Target, a resolvase/invertase-type recombinase catalytic domain-containing protein from Oscillospiraceae: MMNRQSNKITALYCRVGGSCGDMDGLIRRNQMERLAGYAAGHGLQNSEFFCDWGIPGSTPERPEYQRMLREIEAGNVSDLIVVSINRLWREWEAGYEFFCSVLPNHDVTLHILQENSISTPQDLKDAAARYEELLALFQLESQRGGRK

Starting binder: SESRKKLNKLMEMKTLEQLLKNIKDQLDELKKSSKNSKVTKEAIEEIESMIESQEEALQEEEEEDGEGEEDDDEFFDDMEDKMEANEAMIKLLQ

Predicted structure:
Amino acid sequence: MMNRQSNKITALYCRVGGSCGDMDGLIRRNQMERLAGYAAGHGLQNSEFFCDWGIPGSTPERPEYQRMLREIEAGNVSDLIVVSINRLWREWEAGYEFFCSVLPNHDVTLHILQENSISTPQDLKDAAARYEELLALFQLESQRGGRK
Amino acid sequence: SESRKKLNKLMEMKTLEQLLKNIKDQLDELKKSSKNSKVTKEAIEEIESMIESQEEALQEEEEEDGEGEEDDDEFFDDMEDKMEANEAMIKLLQ
């Protein structure tokens, strides 16, 4: 089977924010196995791991995230698979830009195992619109402060 | 920005609550299929204890009115890491 025939990478991104002591190896292996198993089960080819072990999701200073971002911006990635959305980003501004601009503008489909979801570029744009609606409602409730 | 932070915290709490529910479902399925091993029963009890601690931590965080600072980010990462450890342990017992 020739991975070069599909041309694009299936990016498998892993991140753990801190140390769980003796459990670190188990958690890391479990994340990788879940992502690889998902890719195989969905017929996604050319899987490549991008793993930032022990680095917070609130900083862009993650070497493997940056390497993955370069591949996405170069147009080399078709699918991105993560266990949860927070493994990619916990800093809101960067996360919003990544999910709602970077991925759809580079035609990347996002798979999130925890949500059992597959989001096309258009799905990501639609979700961004829904989030902005929720934010507006939440701001209205905050302005009323203290009311029952 | 303050409204954005509060909405994000609410969404992260919902995400962790869903993950914990999924773990409890996985553990329930393990308990149905695994019956005889003493080692497996002891591991299940340890996982149940971890889950109870996670439930208490989530409830305490949900009841906080104060604004978490950088501590919130560490809290959510730590909880997600621990819940993934629970998933990994359950998988090993299957």
């Amino acid at each position: 089977m020739m991975n070069r025939q599909s041309n694009k990478i299936t990016a498998l991104y892993c991140r753990v924010g801190g140390s769980c002591g003796d459990m670190d190896g188990l958690i890391r292996r479990n994340q990788m196995e879940r992502l690889a198993g998902y890719a195989a089960g969905h017929g996604l080819q050319n899987s490549e791991f991008f793993c930032d072990w022990g680095i917070p999701g609130s900083t862009p200073e993650r070497p493997e995230y940056q390497r993955m971002l370069r591949e996405i911006e170069a147009g080399n990635v078709s699918d991105l698979i993560v266990v949860s959305i927070n493994r990619l980003w916990r800093e809101w501004e960067a996360g919003y830009e990544f999910f709602c601009s970077v991925l759809p503008n580079h035609d990347v489909t996002l798979h999130i195992l925890q949500e059992n979801s597959i989001s096309t570029p258009q799905d990501l744009k639609d979700a961004a619109a829904r989030y902005e609606e929720l934010l507006a409602l939440f701001q209205l409730e905050s302005q009323r402060g203290g009311r029952k | 920005s303050e409204s954005r932070k509060k909405l994000n915290k609410l969404m992260e709490m919902k995400t962790l609550e869903q993950l914990l529910k999924n773990i409890k479902d996985q553990l329930d399925e393990l308990k149905k299929s695994s019956k005889n091993s003493k080692v497996t029963k002891e591991a299940i009890e340890e996982i149940e204890s971890m889950i109870e601690s996670q439930e208490e931590a989530l409830q305490e965080e949900e009841e906080e009115d104060g604004e978490g600072e950088e501590d919130d980010d560490e809290f959510f990462d730590d909880m997600e890491d621990k819940m993934e450890a629970n998933e990994a342990m359950i998988k090993l017992l299957q």

The effect of each change, like every structure described here, is computed rather than measured.

## Candidate 1

The starting binder is the first reference, and this candidate adds L7H/F76Y/E80D. Binder L7, in helix 1, rests against target Y131, L134 and L135. In helix 3, F76 has a backbone hydrogen bond with target R90, while E80 hydrogen-bonds to target S84 and forms salt bridges with R87 and R90. Is predicted binding impaired by these changes?

Prediction: Yes, severely. The binder has no reliable placement on the target. A shorter acid at position 80 may miss its partners, and histidine may suit the nonpolar patch poorly, but no single change can be blamed.

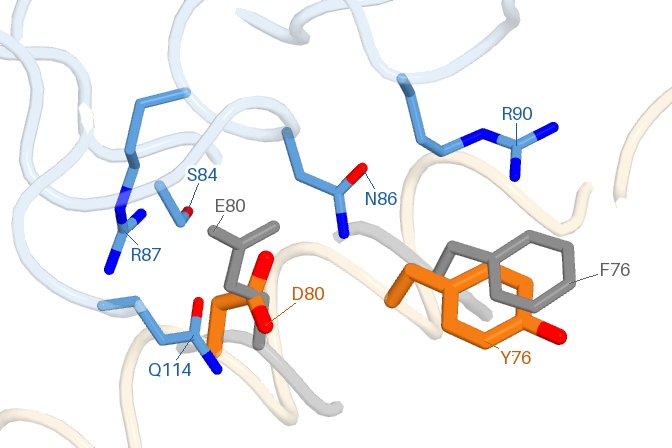
Binder changes E80D and F76Y near target S84, N86, R87 and R90, with old side chains gray, new ones orange and target residues blue. These views use one predicted model apiece and draw its polar contacts as dashes; the description keeps to bonds found in a majority of the models.

## Candidate 2

Binder A85, in helix 3, sits against target I27. Does A85F hurt or help predicted binding?

Prediction: It hurts greatly, leaving the binder without a dependable position. A space that fits alanine's methyl group probably cannot hold an aromatic ring.

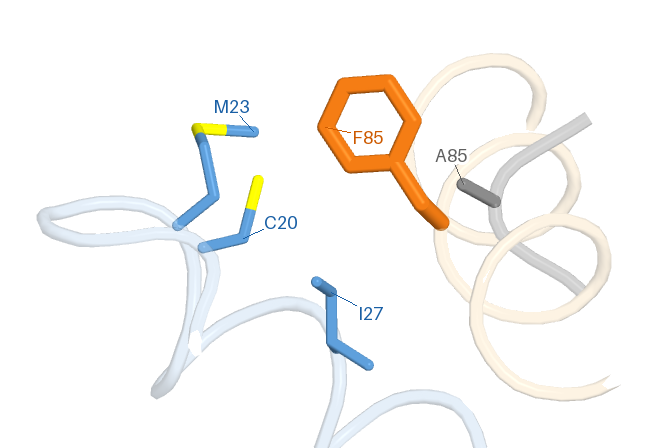
Binder change A85F with target C20, M23 and I27.

## Candidate 3

L7I alters the binder leucine lying against target Y131, L134 and L135. Is its expected effect on affinity enhancing, neutral or detrimental?

Prediction: Neutral. Isoleucine keeps no consistent contact with the target, which suggests that this leucine's packing is not essential.

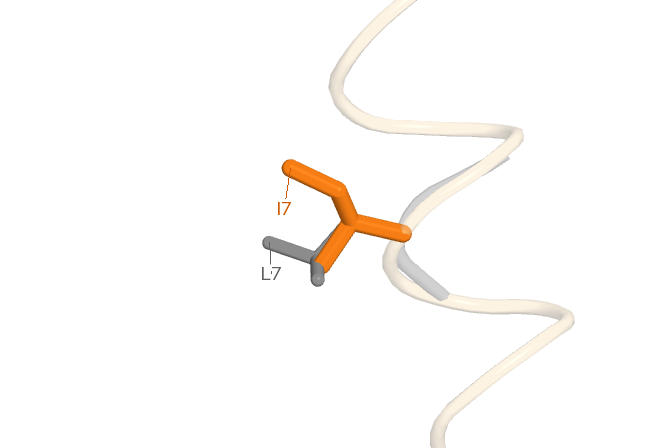
Binder change L7I, with the old binder overlaid on the new pose and no target residue near enough to draw.

## Candidate 4

Near the end of helix 3, binder L92 touches target L26. Does L92I weaken modelled binding?

Prediction: No, it is preserved. Isoleucine also meets L26, so either nonpolar shape seems to serve.

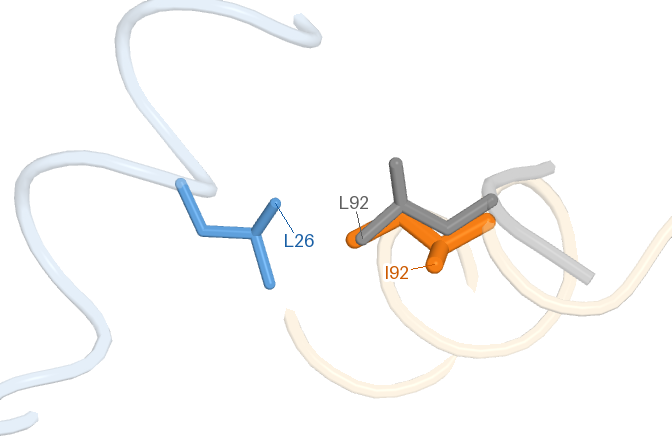
Binder change L92I beside target L26.

## Candidate 5

Binder K6, in helix 1, has no lasting contact with the target. Is K6M expected to hurt or help binding?

Prediction: Neither. Methionine reaches target F138, and binder F76 now leans on target R90, but these additions bring no clear benefit.

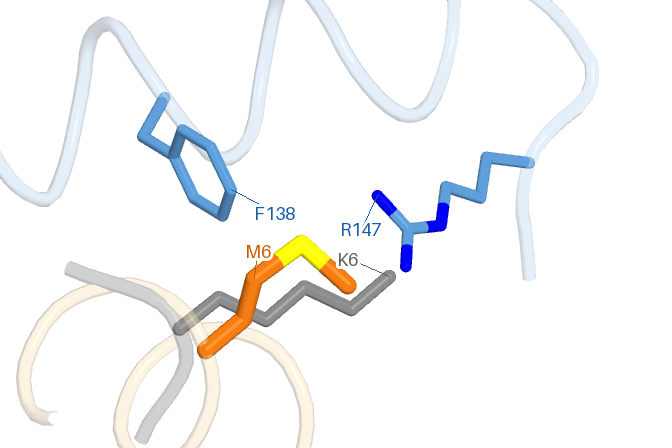
Binder change K6M with target F138 and R147.

## Candidate 6

Binder R4, early in helix 1, lies against target W92. How would you classify the effect of R4K on predicted affinity?

Prediction: Neutral. Lysine touches target L135 instead, and binder E12 gains a hydrogen bond to target N86. The arginine's contact with W92 appears replaceable.

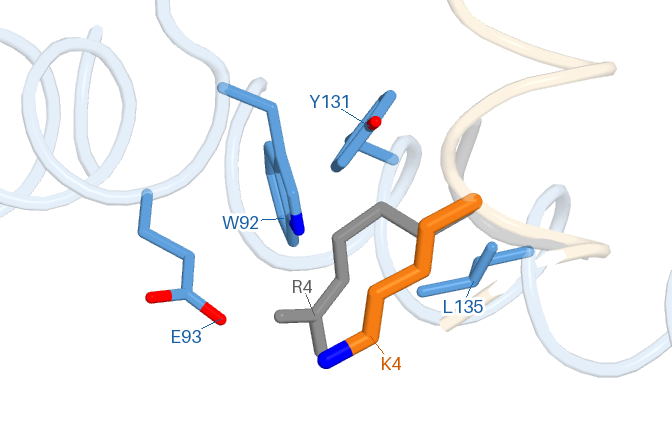
Binder change R4K with target W92, E93, Y131 and L135.

## Candidate 7

R4Q removes the charge from the same binder position, where arginine touches target W92. Is predicted binding impaired?

Prediction: No, it holds steady. Glutamine settles against target L135 as lysine does, so a positive charge seems unnecessary here. The starting binder remains the reference.

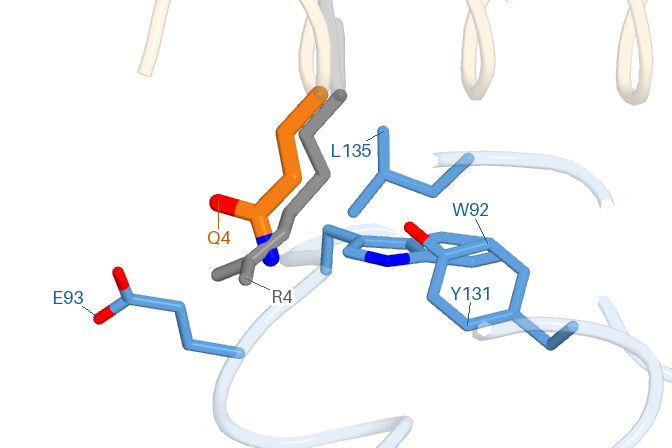
Binder change R4Q with target W92, E93, Y131 and L135.

## Candidate 8

This candidate carries K6M/D77Q/A88Q. Binder K6 makes no regular contact. In helix 3, D77 forms salt bridges with target R15 and R90, and A88 nestles against target L26 and N30. Do the changes hurt or help modelled binding?

Prediction: They hurt badly, and no trustworthy arrangement of the complex emerges. Since K6M alone is tolerated, suspicion falls on the lost charge at 77, the added bulk at 88, or both.

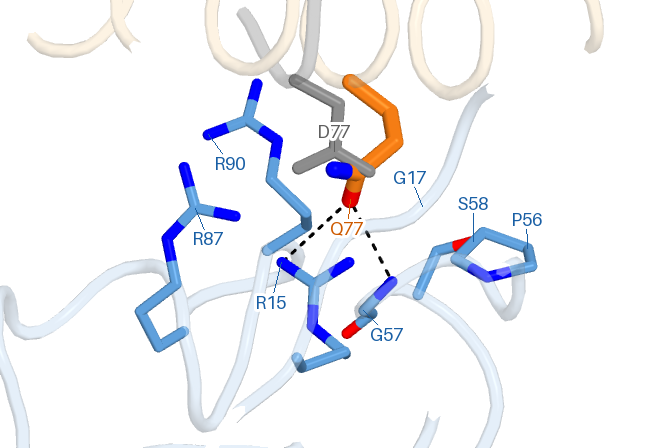
Binder change D77Q with nearby target residues, including R15, G57, R87 and R90.

## Candidate 9

Binder E12, in helix 1, forms a salt bridge with target R90. Is the computed effect of E12N on affinity enhancing, neutral or detrimental?

Prediction: Enhancing, and this candidate becomes the reference. Asparagine hydrogen-bonds to target N86 and the backbone of R90. Binder R4 gains a salt bridge with target E93, and M11 meets target W92, although D77 and E80 each lose some contact with R90. A neutral side chain that can donate hydrogen bonds may suit this spot better than an acid.

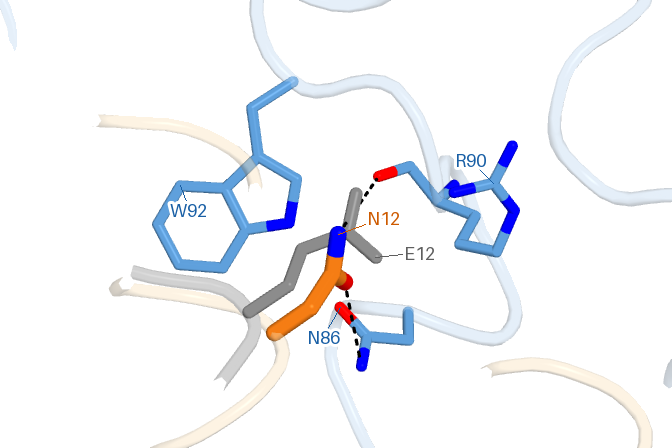
Binder change E12N with target N86, R90 and W92.

## Candidate 10

N12H/L19K/K82W is made on the new reference. Binder N12 hydrogen-bonds to target N86 and the R90 backbone. L19 in helix 1 only grazes target Q114, as K82 in helix 3 does target C20. Is binding expected to suffer?

Prediction: No, it is about the same, and the changes are not kept. Histidine retains the bond to N86 and rests against R90, lysine hydrogen-bonds to Q114, and tryptophan covers target C20 and M23. Binder R4 loses its packing against target E93, so gains and losses may cancel.

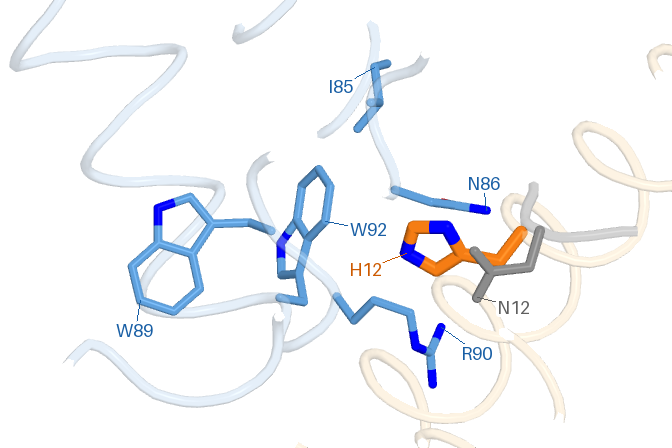
Binder change N12H with target I85, N86, W89, R90 and W92.

## Candidate 11

The changes are R4Y/D72E/D73A. Binder R4 now pairs with target E93. In helix 3, D72 brushes target R90, while D73 has a salt bridge and a backbone hydrogen bond with R90 but lies near the like-charged target E91. Does this set hurt or help predicted binding?

Prediction: It helps, and this candidate becomes the reference. Tyrosine lies against target E93 and L135, E72 has no stable contact, and A73 only skims the target. Binder N12, T15 and D77 gain hydrogen bonds to target R90, N86 and the G57 backbone, respectively. The ring's packing or reduced repulsion from E91 could be responsible, but neither is tested alone.

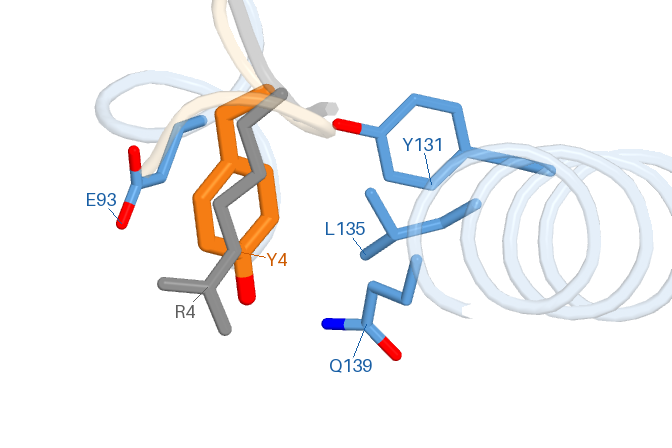
Binder change R4Y with target E93, Y131, L135 and Q139.

## Candidate 12

In this reference, binder Y4 touches target E93 and L135, K6 rests on target F138, and E87 in helix 3 forms a salt bridge with target R34. How would you classify the effect of Y4I/K6E/E87K on modelled affinity?

Prediction: Detrimental, so the reference stands. Isoleucine keeps both of tyrosine's partners, but E6 loses F138, and K87 puts a positive charge beside R34. Binder E84 turns to R34, giving up target Q31 and R87. The charge reversal at 87 is a plausible cause, though the other changes may contribute.

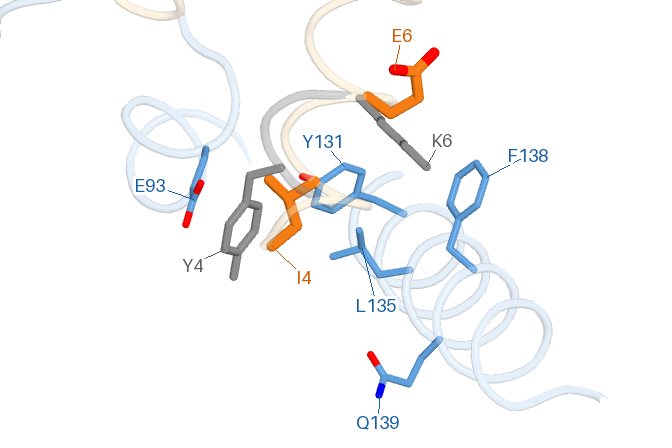
Binder changes Y4I and K6E with target E93, Y131, L135, F138 and Q139.

## Candidate 13

K6R replaces the binder lysine resting on target F138. Is predicted binding impaired?

Prediction: No, it is maintained. Arginine keeps the F138 contact and adds a hydrogen bond to target S142. As with methionine, extra contact here seems to matter little.

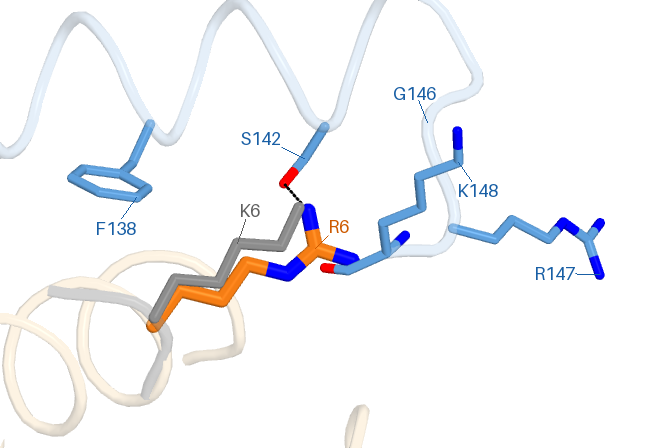
Binder change K6R with target F138, S142 and R147.

## Candidate 14

Binder E80 hydrogen-bonds to target S84 and forms salt bridges with target R87 and R90. Is E80L expected to hurt or help binding?

Prediction: It hurts greatly. Leucine lies against target N86 and R87 but can make none of those polar bonds, and binder N12 loses a hydrogen bond to R90. This site probably needs an acid with glutamate's reach, which also fits the outcome of candidate 1 with its shorter aspartate.

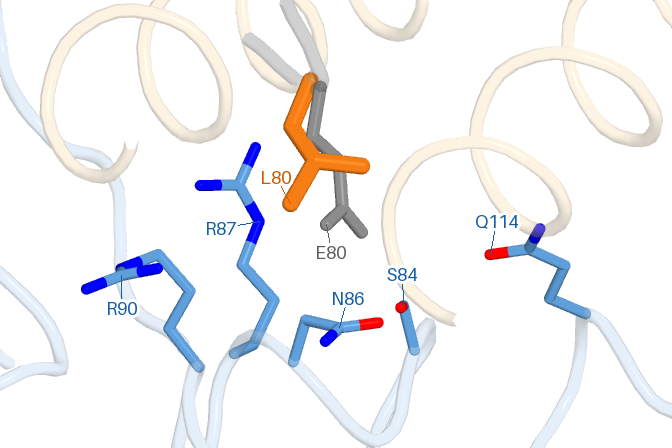
Binder change E80L with target S84, N86, R87 and R90.

## Candidate 15

This candidate carries Q18N/E69V/K91R. Binder Q18, in helix 1, lightly touches target Q114. In helix 3, E69 sits near the like-charged target E91, and K91 forms a salt bridge with target E33. Is the expected effect on affinity enhancing, neutral or detrimental?

Prediction: Neutral, and the changes are not kept. N18 still hardly meets Q114, and valine removes the repulsion without making a firm contact. Binder R91 trades the salt bridge for a hydrogen bond to target N30 and lies against the positive R34. These effects may offset one another.

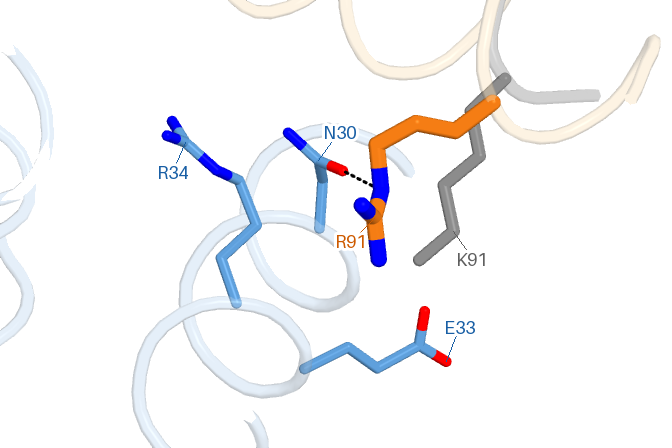
Binder change K91R with target N30, E33 and R34.

## What the target wants

The best design is candidate 11, which carries R4Y/E12N/D72E/D73A and is predicted to bind far better than the starting binder.

Final binder: SESYKKLNKLMNMKTLEQLLKNIKDQLDELKKSSKNSKVTKEAIEEIESMIESQEEALQEEEEEDGEGEEDEAEFFDDMEDKMEANEAMIKLLQ

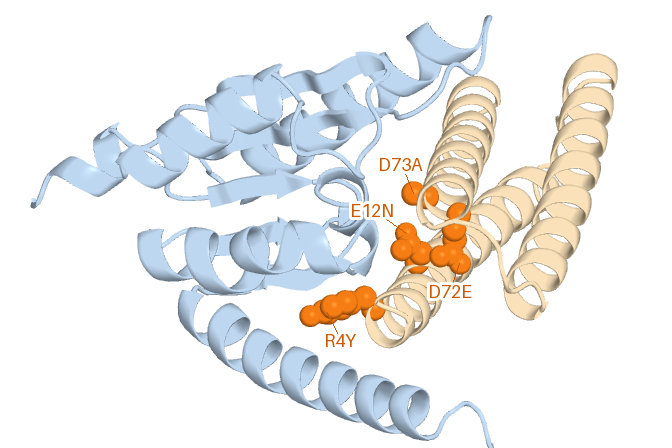
The final complex, with the target pale blue, the binder pale orange and side chains that differ from the start as orange spheres.

The predictions favor acids along binder helix 3, facing the target's arginines. Binder E80, which meets target S84, R87 and R90, has the clearest support. Binder D77 pairs with target R15 and R90, D81 and E84 with target R87, and E87 with target R34, though none of these is tested alone. Farther along, the target surface formed by M23, L26 and I27 appears to want a small residue at binder position 85, possibly another at 88, and nonpolar side chains at 89 and 92.

In helix 1, the predictions favor a neutral hydrogen-bonding residue at position 12, such as asparagine, facing target N86 and R90. Tyrosine at 4 and alanine at 73 are favored only as part of a set with D72E. Binder positions 4, 6 and 7, near target L135 and F138, tolerate several substitutions.

The predictions argue most strongly against a bulky ring at binder position 85 and a nonpolar replacement for E80. With less certainty, they also discourage shortening E80, neutralizing D77, enlarging A88 or placing a positive charge at binder position 87.